# Design review: a two-helix minibinder against a DUF4440 domain

The target is the DUF4440 domain-containing protein from *Fistulina hepatica* ATCC 64428.

Target sequence: MSSDAAAKWIHTYNDLMNKKDMEKLLEFGILENTVISFMNDEQHGKAAIIARWQENSQHFVSHTTEITHIDVVGKTAYAHGIGKAVLKVDPTNEIIGKSLAVFEFMDDKFELGVSKLVRLSIFTDTFDVFSKILAAKLKA

Starting binder, 73 residues: MRLEDLEYDPNHTPEEIVENIRLLNEEMMKVIAQYEKLAIEGGGSVNSPEAQALYARIQRLYKAAKDIVMRTP

Here is the predicted structure of the unmutated complex.
Amino acid sequence: MSSDAAAKWIHTYNDLMNKKDMEKLLEFGILENTVISFMNDEQHGKAAIIARWQENSQHFVSHTTEITHIDVVGKTAYAHGIGKAVLKVDPTNEIIGKSLAVFEFMDDKFELGVSKLVRLSIFTDTFDVFSKILAAKLKA
Amino acid sequence: MRLEDLEYDPNHTPEEIVENIRLLNEEMMKVIAQYEKLAIEGGGSVNSPEAQALYARIQRLYKAAKDIVMRTP
């Protein structure tokens, strides 16, 4: 019951993220003091979160995530996914990589548009991205 | 593995640089898995001292790898 609700919440959030509907995403799940981190590089609050998303988007032709598995423990959900990205520096190749997103909620109700995040921590396999950037530099 | 040995060094060869990125990423993925396992086994909380140490280690490894990539000419 609660894991089904969490899954619906997380899939809705992910759909908004994939559509790049940042205004609806912020309204849907983010508080003024929410922390989002990427590999534990933290952005505190909506302004910093928006700035980081805008900065990251400039490196990608496309970037989406498909959620493959969700584990729910208390007010925390562990969402595993497959990310698919095309980098501007290597636009003819698609990178596919595993990800983990840790969703820490304010409550355990997981109500769409009502339950909000205290923290979202995103972990991804960065090897292919870093390797492509590095390979371009070392061949120059 | 000593993180200091893998960090950016202008004297590292291209082969060393590529291997160091591989080793840093391999360790990052192991520590991320440990972090998740600890959190799930501990009732979902990521606030224990042990979980926070793993969290900090992920950050250090990522910053080291990013620093290599950004500082390589």

Every structure and outcome below was computed; no assay has tested any of these designs.

## 1. Positions 22, 29 and 59

The first trial made three swaps in the binder: R to L at position 22, M to H at position 29 (both helix 1) and Q to V at position 59 (helix 2). Together they were predicted to diminish binding greatly, so the starting design remained the incumbent. There, R22 lay against target F127, M29 against D125, and the Q59 side chain hydrogen-bonded to the backbone of N40. V cannot make that last bond, but the model settled on no reliable placement for the variant, so its contacts cannot explain the loss.

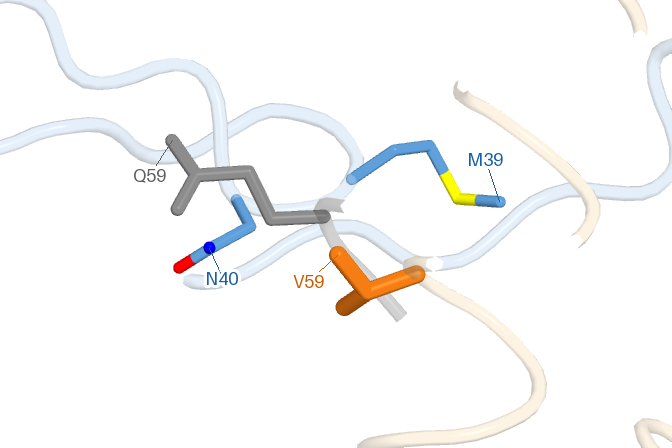
Binder position 59 beside target M39 and N40, with the old Q in gray, the new V in orange and the target in blue. In every panel, a dashed line is a polar contact in that particular model; the text counts only contacts that most of the models share.

## 2. Positions 25 and 29

This trial combined N to S at position 25 with M to F at position 29, both on helix 1. The pair was less likely to bind, by the model, and the incumbent stayed. N25 had hydrogen-bonded to D125 and to the backbone of T126 and F127; S25 kept only the D125 bond. F29 gained contacts with K98 and T124. The shorter S side chain probably cost more than the larger ring returned, though the swaps were not separated.

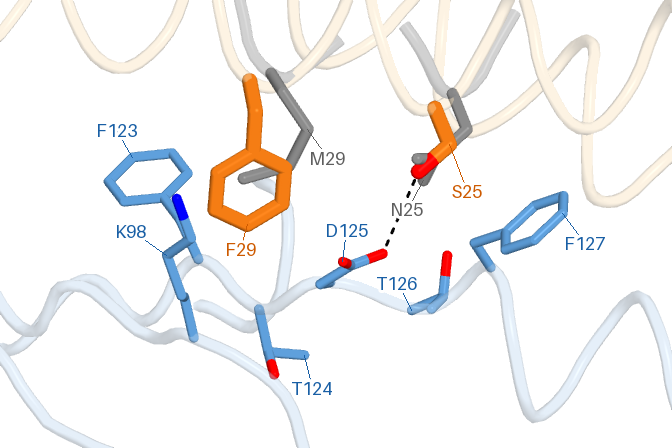
N to S at position 25 and M to F at position 29, near target K98, F123, T124, D125, T126 and F127.

## 3. Positions 18, 39 and 72

Here V became Y at position 18, A became I at position 39, and T became R at position 72, in the tail after helix 2. The trio was predicted to bind far more weakly, and the incumbent was kept. V18 had only grazed L138, A39 had rested on Y78, and T72 had touched L134 and K137 while its backbone bonded to K137. All three swaps add bulk, which may have been hard to fit, but no dependable pose emerged to show where.

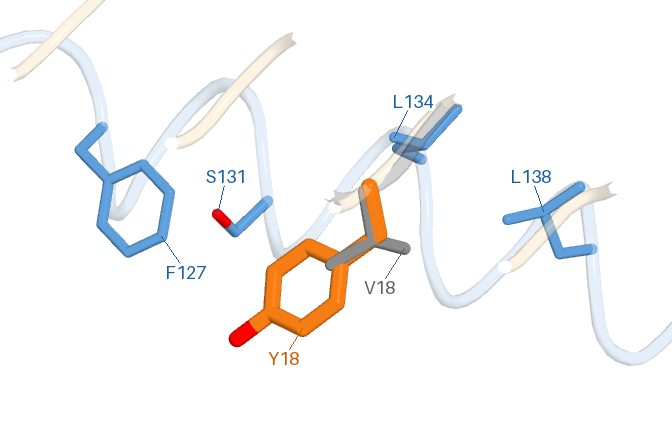
V to Y at position 18, laid onto the earlier design's pose, near target F127, S131, L134 and L138.

## 4. Positions 18 and 55

The swaps were V to A at position 18 and Y to D at position 55, on helix 2. They proved harmless in silico, with no clear change, and the incumbent was retained. That is surprising from the contacts: Y55 had hydrogen-bonded to E42 and R119, and D55 kept only its packing against N40. New contacts from binder E36 to H80 and from V46 to Y78 may have made up the difference.

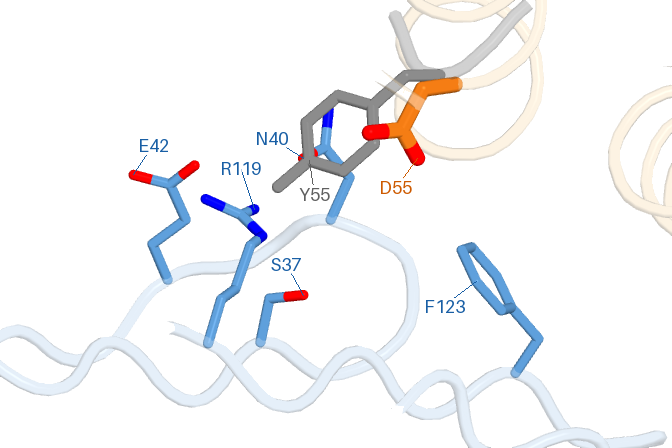
Y to D at position 55, near target S37, N40, E42, R119 and F123.

## 5. Positions 46 and 63

V became M at position 46, in the loop between the helices, and K became Q at position 63, on helix 2. This pair was predicted to boost binding by a large margin and became the new incumbent. V46 had only skimmed E104, whereas M46 reached Y78. K63 had made no lasting contact; Q63 hydrogen-bonded to N40. The longer, greasy M side chain plausibly suits the Y78 ring, but the two swaps cannot be credited separately.

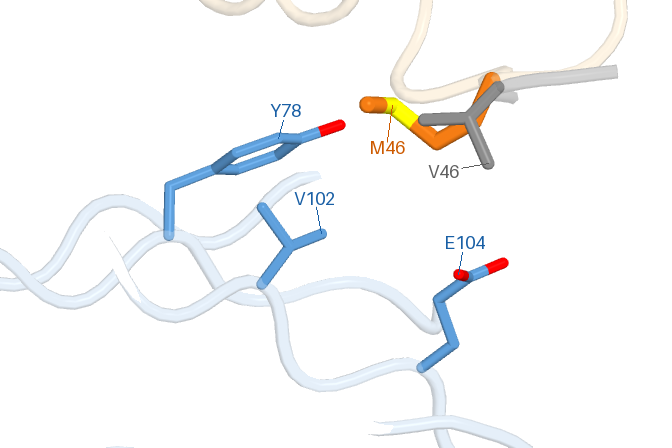
V to M at position 46, near target Y78, V102 and E104.

## 6. Positions 36 and 59

E was swapped for Y at position 36, mid-helix 1, and Q for E at position 59. The combination underperformed badly in silico and was dropped. Yet Y36 looked good on paper: E36 had sat close to the like-charged D71, while Y36 hydrogen-bonded to D71 and kept its contacts with Y78, H80 and L100. E59 still touched N40, though neighboring Q63 lost its bond there. The contacts do not account for so large a drop.

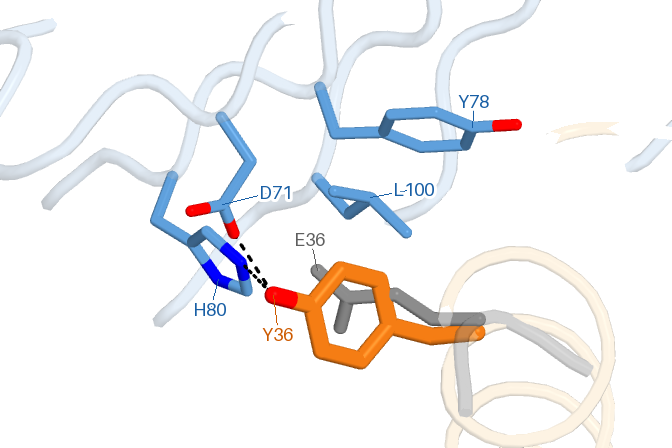
E to Y at position 36, near target D71, Y78, H80 and L100.

## 7. Positions 36 and 66

This trial put L in place of E at position 36 and Q in place of K at position 66, on helix 2. Binding was predicted to be much weaker, and the incumbent held. L36 still lay against Y78, H80 and L100, but the hydrogen bond to H80 was gone. K66 had rested on F130; Q66 bonded to N40 instead. A likely reason is that L offers nothing polar to D71 and H80.

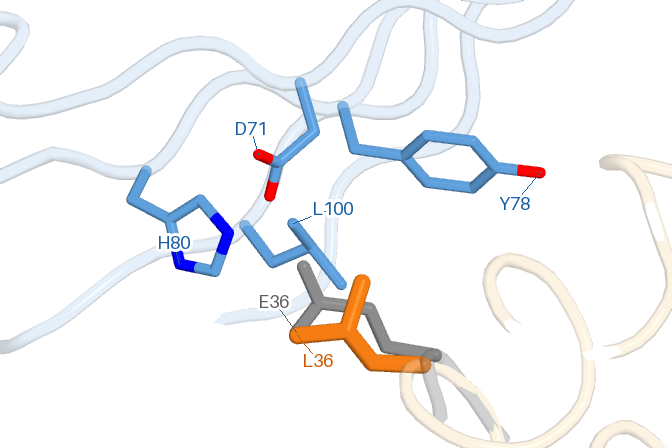
E to L at position 36, near target D71, Y78, H80 and L100.

## 8. Positions 29 and 66

M went to F at position 29 and K to R at position 66. The model judged the result far less likely to bind, and neither swap was kept. F29 touched T124 as well as D125, and R66 stayed on F130 with its positive charge intact. Losses appeared elsewhere: E36 left H80, and Y62 and Q63 both let go of N40. The bulkier side chains may have shifted the helices slightly, but that is a guess.

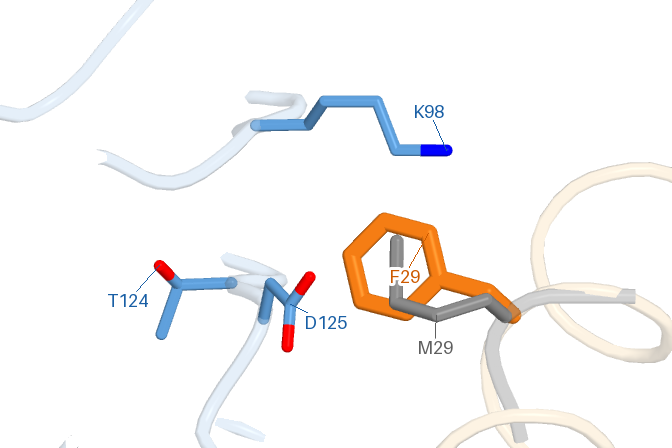
M to F at position 29, near target K98, T124 and D125.

## 9. Positions 36 and 38

The swaps were E to D at position 36 and L to V at position 38, which faces away from the target. They were predicted to be harmful, and the incumbent stayed. D36 kept the hydrogen bond to H80 but lost its contact with Y78, and it still sat near D71 with the same negative charge. D is one carbon shorter than E, which probably explains the lost reach.

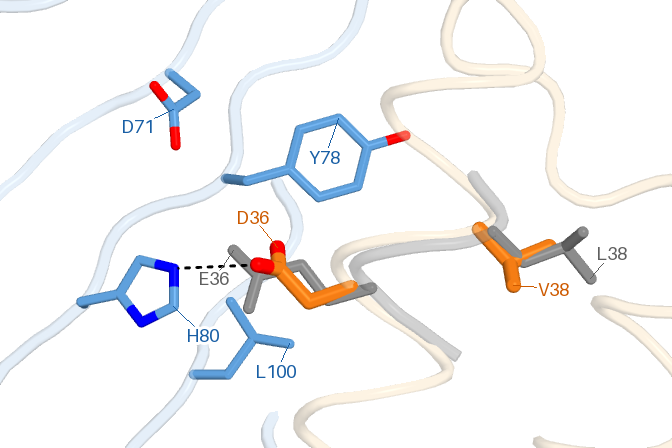
E to D at position 36 and L to V at position 38, near target D71, Y78, H80 and L100.

## 10. Positions 25 and 36

N became Y at position 25 and E became I at position 36. The pair was predicted to bind far more weakly and was discarded. Y25 spread over T126, F127 and F130 but gave up the hydrogen bond to D125. I36 kept Y78 and L100 while losing H80 altogether. Greasy contact was thus gained at one site as polar contact vanished at both, a plausible cause of the loss.

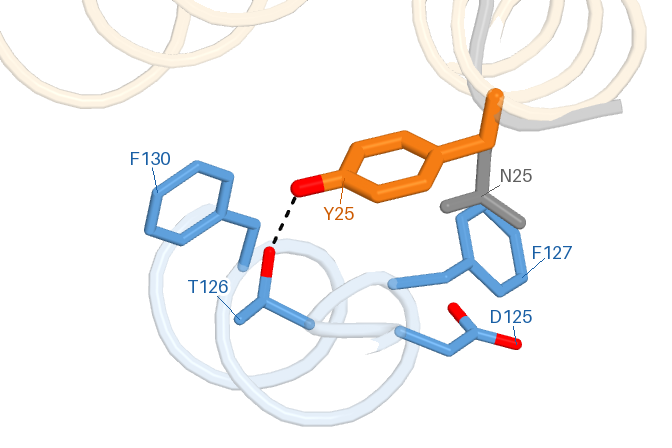
N to Y at position 25, near target D125, T126, F127 and F130.

## 11. Positions 28 and 62

M was replaced by K at position 28, on helix 1, and Y by H at position 62, on helix 2. The double swap outperformed the incumbent in silico and took its place. M28 had only packed against M39; K28 kept that contact and added hydrogen bonds to T126 and the backbone of T124. H62 held M39 and F130 but released N40. The new polar bonds from K28 are the likelier source of the gain, though it was not tested alone.

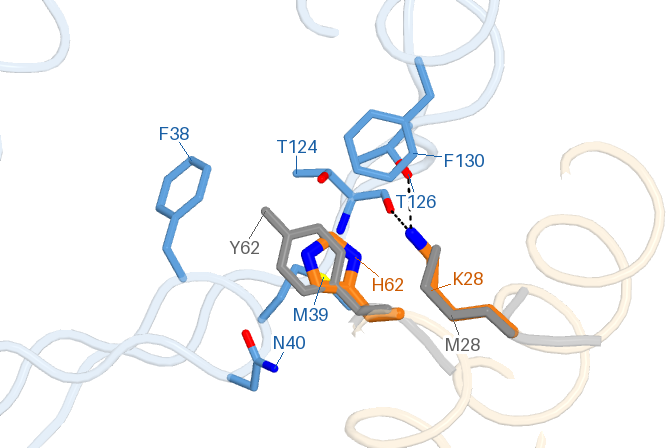
Y to H at position 62 and M to K at position 28, near target F38, M39, N40, T124, T126 and F130.

## 12. Positions 36, 46 and 62

Three swaps came together: E to D at position 36, M to K at position 46, and H back to Y at position 62. The set was predicted to bind more weakly, and the incumbent remained. K46 formed a salt bridge with E104 but left Y78. D36 also lost Y78, while Y62 gained F38 and T126. One reading is that the new charge pair did not repay the contacts lost around Y78.

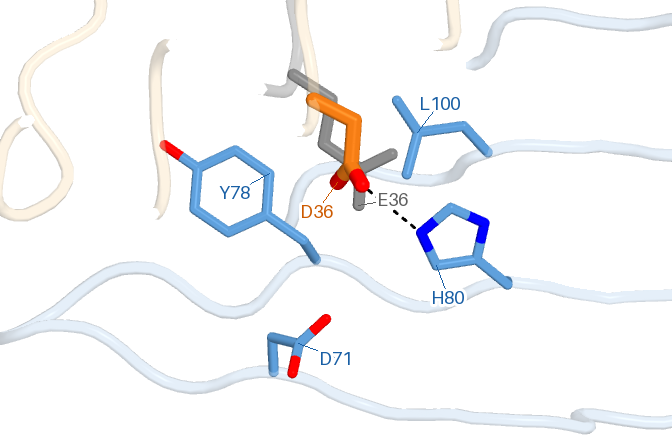
E to D at position 36, near target D71, Y78, H80 and L100.

## 13. Positions 17, 36 and 39

On helix 1, I became M at position 17, E became Y at position 36, and A became Q at position 39. The trio was predicted to be helpful, and all three swaps were carried forward. M17 stayed on L134 and Q39 on Y78. Y36 exchanged the hydrogen bond to H80 for one to D71 and kept its packing on Y78, H80 and L100. Replacing a negative charge beside D71 with a neutral ring probably helped, although the same swap had failed in other company.

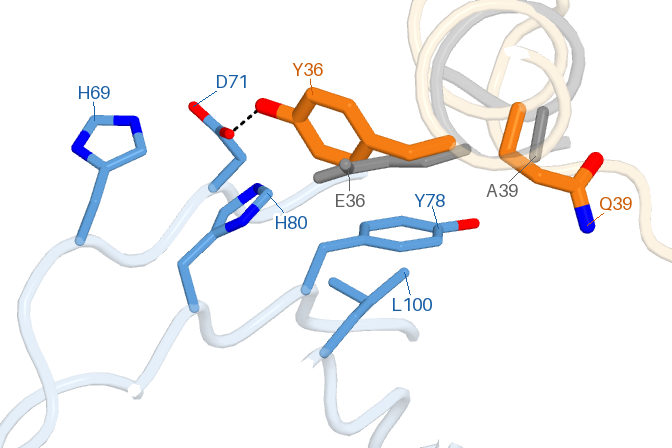
E to Y at position 36 and A to Q at position 39, near target H69, D71, Y78, H80 and L100.

## 14. Positions 29 and 44

M was changed to I at position 29, and G to I at position 44, in the loop. Predicted binding was essentially unchanged, so the incumbent stood. I29 kept D125 but lost T124. G44 had only brushed V73 and Y78, and I44 made no lasting contact. With so little at stake at either position, a flat result is unsurprising.

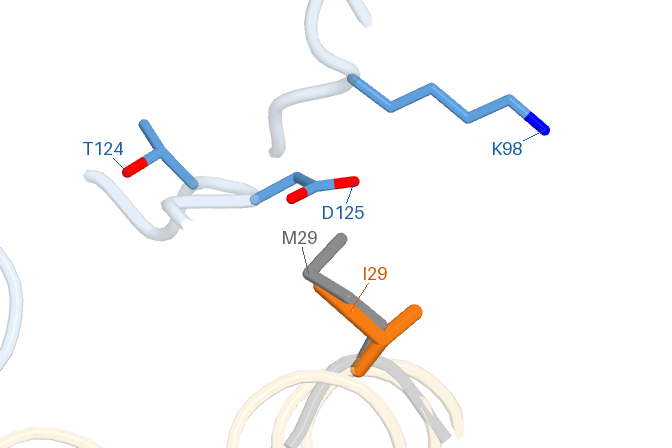
M to I at position 29, near target K98, T124 and D125.

## 15. Positions 36 and 72

Y gave way to Q at position 36, and T to S at position 72. The model expected weaker binding, and the incumbent was kept. Q36 still touched Y78, H80 and L100 but bonded to H80 rather than D71. S72 preserved the backbone bond to K137 but lost its packing on L134, as did M17. Losing the aromatic ring at 36 may have hurt, though the tail swap could share the blame.

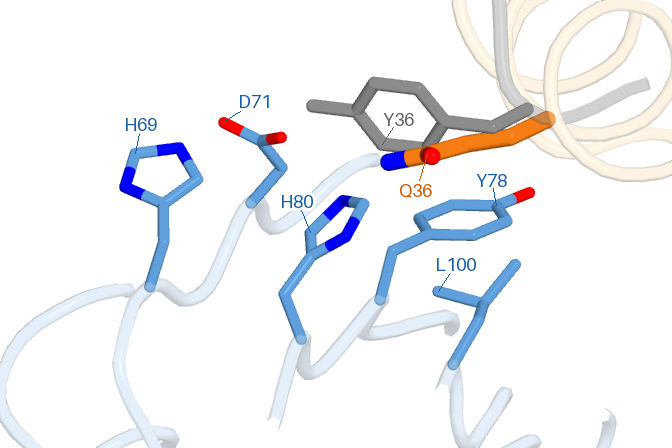
Y to Q at position 36, near target H69, D71, Y78, H80 and L100.

## 16. Positions 18 and 59

V was swapped for I at position 18 and Q for L at position 59. The result was neutral by prediction, and the incumbent did not change. I18 remained on F127, and L59 added M39 to its contact with N40. Meanwhile M17 lost L134 and Y55 lost its bond to S37, so small gains and losses may have canceled.

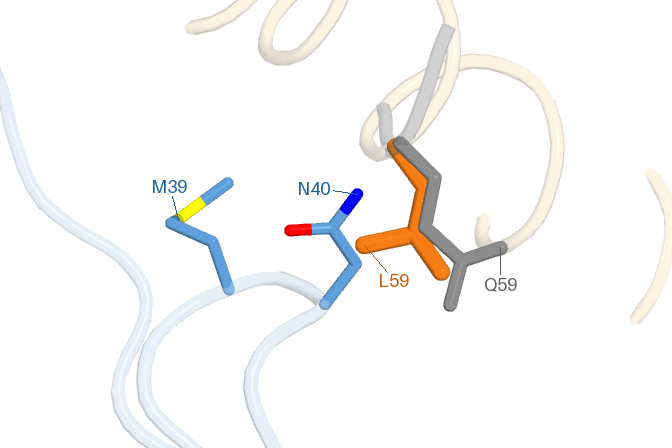
Q to L at position 59, near target M39 and N40.

## 17. Positions 43, 55 and 59

The swaps were G to S at position 43, in the loop, with Y to W at position 55 and Q to T at position 59. They made no appreciable difference in the model, and the incumbent was retained. W55 gave up the hydrogen bond to S37 but spread over N40, S121 and F123. T59 hydrogen-bonded to N40. The wider W ring may have offset the lost bond.

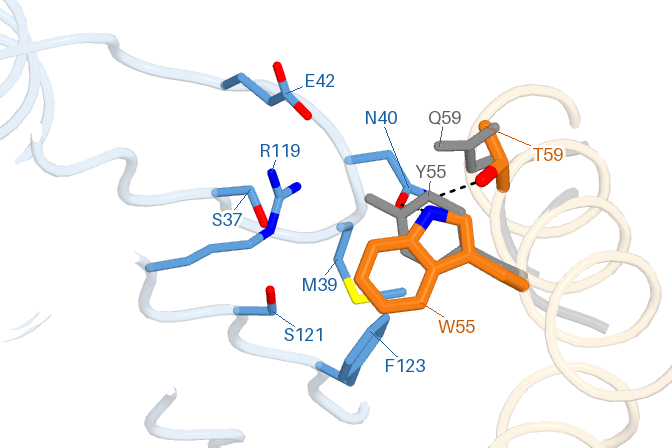
Y to W at position 55 and Q to T at position 59, near target S37, M39, N40, E42, R119, S121 and F123.

## The best design

The best design was the one from trial 13. It is predicted to bind far more tightly than the start, from which it differs by I17M, M28K, E36Y, A39Q, V46M, Y62H and K63Q.

Final binder: MRLEDLEYDPNHTPEEMVENIRLLNEEKMKVIAQYYKLQIEGGGSMNSPEAQALYARIQRLHQAAKDIVMRTP

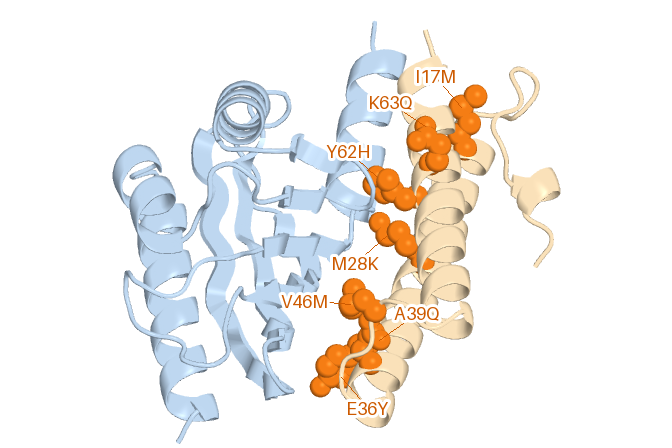
The whole final complex, with the target in pale blue, the binder in pale orange and the side chains that differ from the start as orange spheres.

## What this target wants from a binder

The predictions favor two helices that grip a greasy target patch (F123, F127, F130, L134) and place polar groups at its edges.

- On helix 1, positions 17, 18 and 21 need nonpolar side chains against F127, F130 and L134.
- Position 25 favors N, which bonds around D125 and T126; S and Y both appeared in losing sets.
- K at 28 is favored for adding polar bonds while staying on M39.
- Position 36 is the most telling. It favors a side chain that packs on Y78, H80 and L100 and bonds to D71. Y did this in the best design, yet lost badly alongside E at 59, so context matters. Sets with L, I, D or Q there all lost.
- In the loop, M at 46 suits Y78 better than K did, though K was tried only in company.
- On helix 2, K at 66 is best left alone, since sets with Q or R lost heavily.
- Positions 55 and 59 look tolerant: several swaps there were neutral, but V and E at 59 appeared in failing sets.

Avoid F at 29, which lost twice in company, and bulk added at several contact positions at once. A new contact is no guarantee of a better prediction: several losing sets gained some.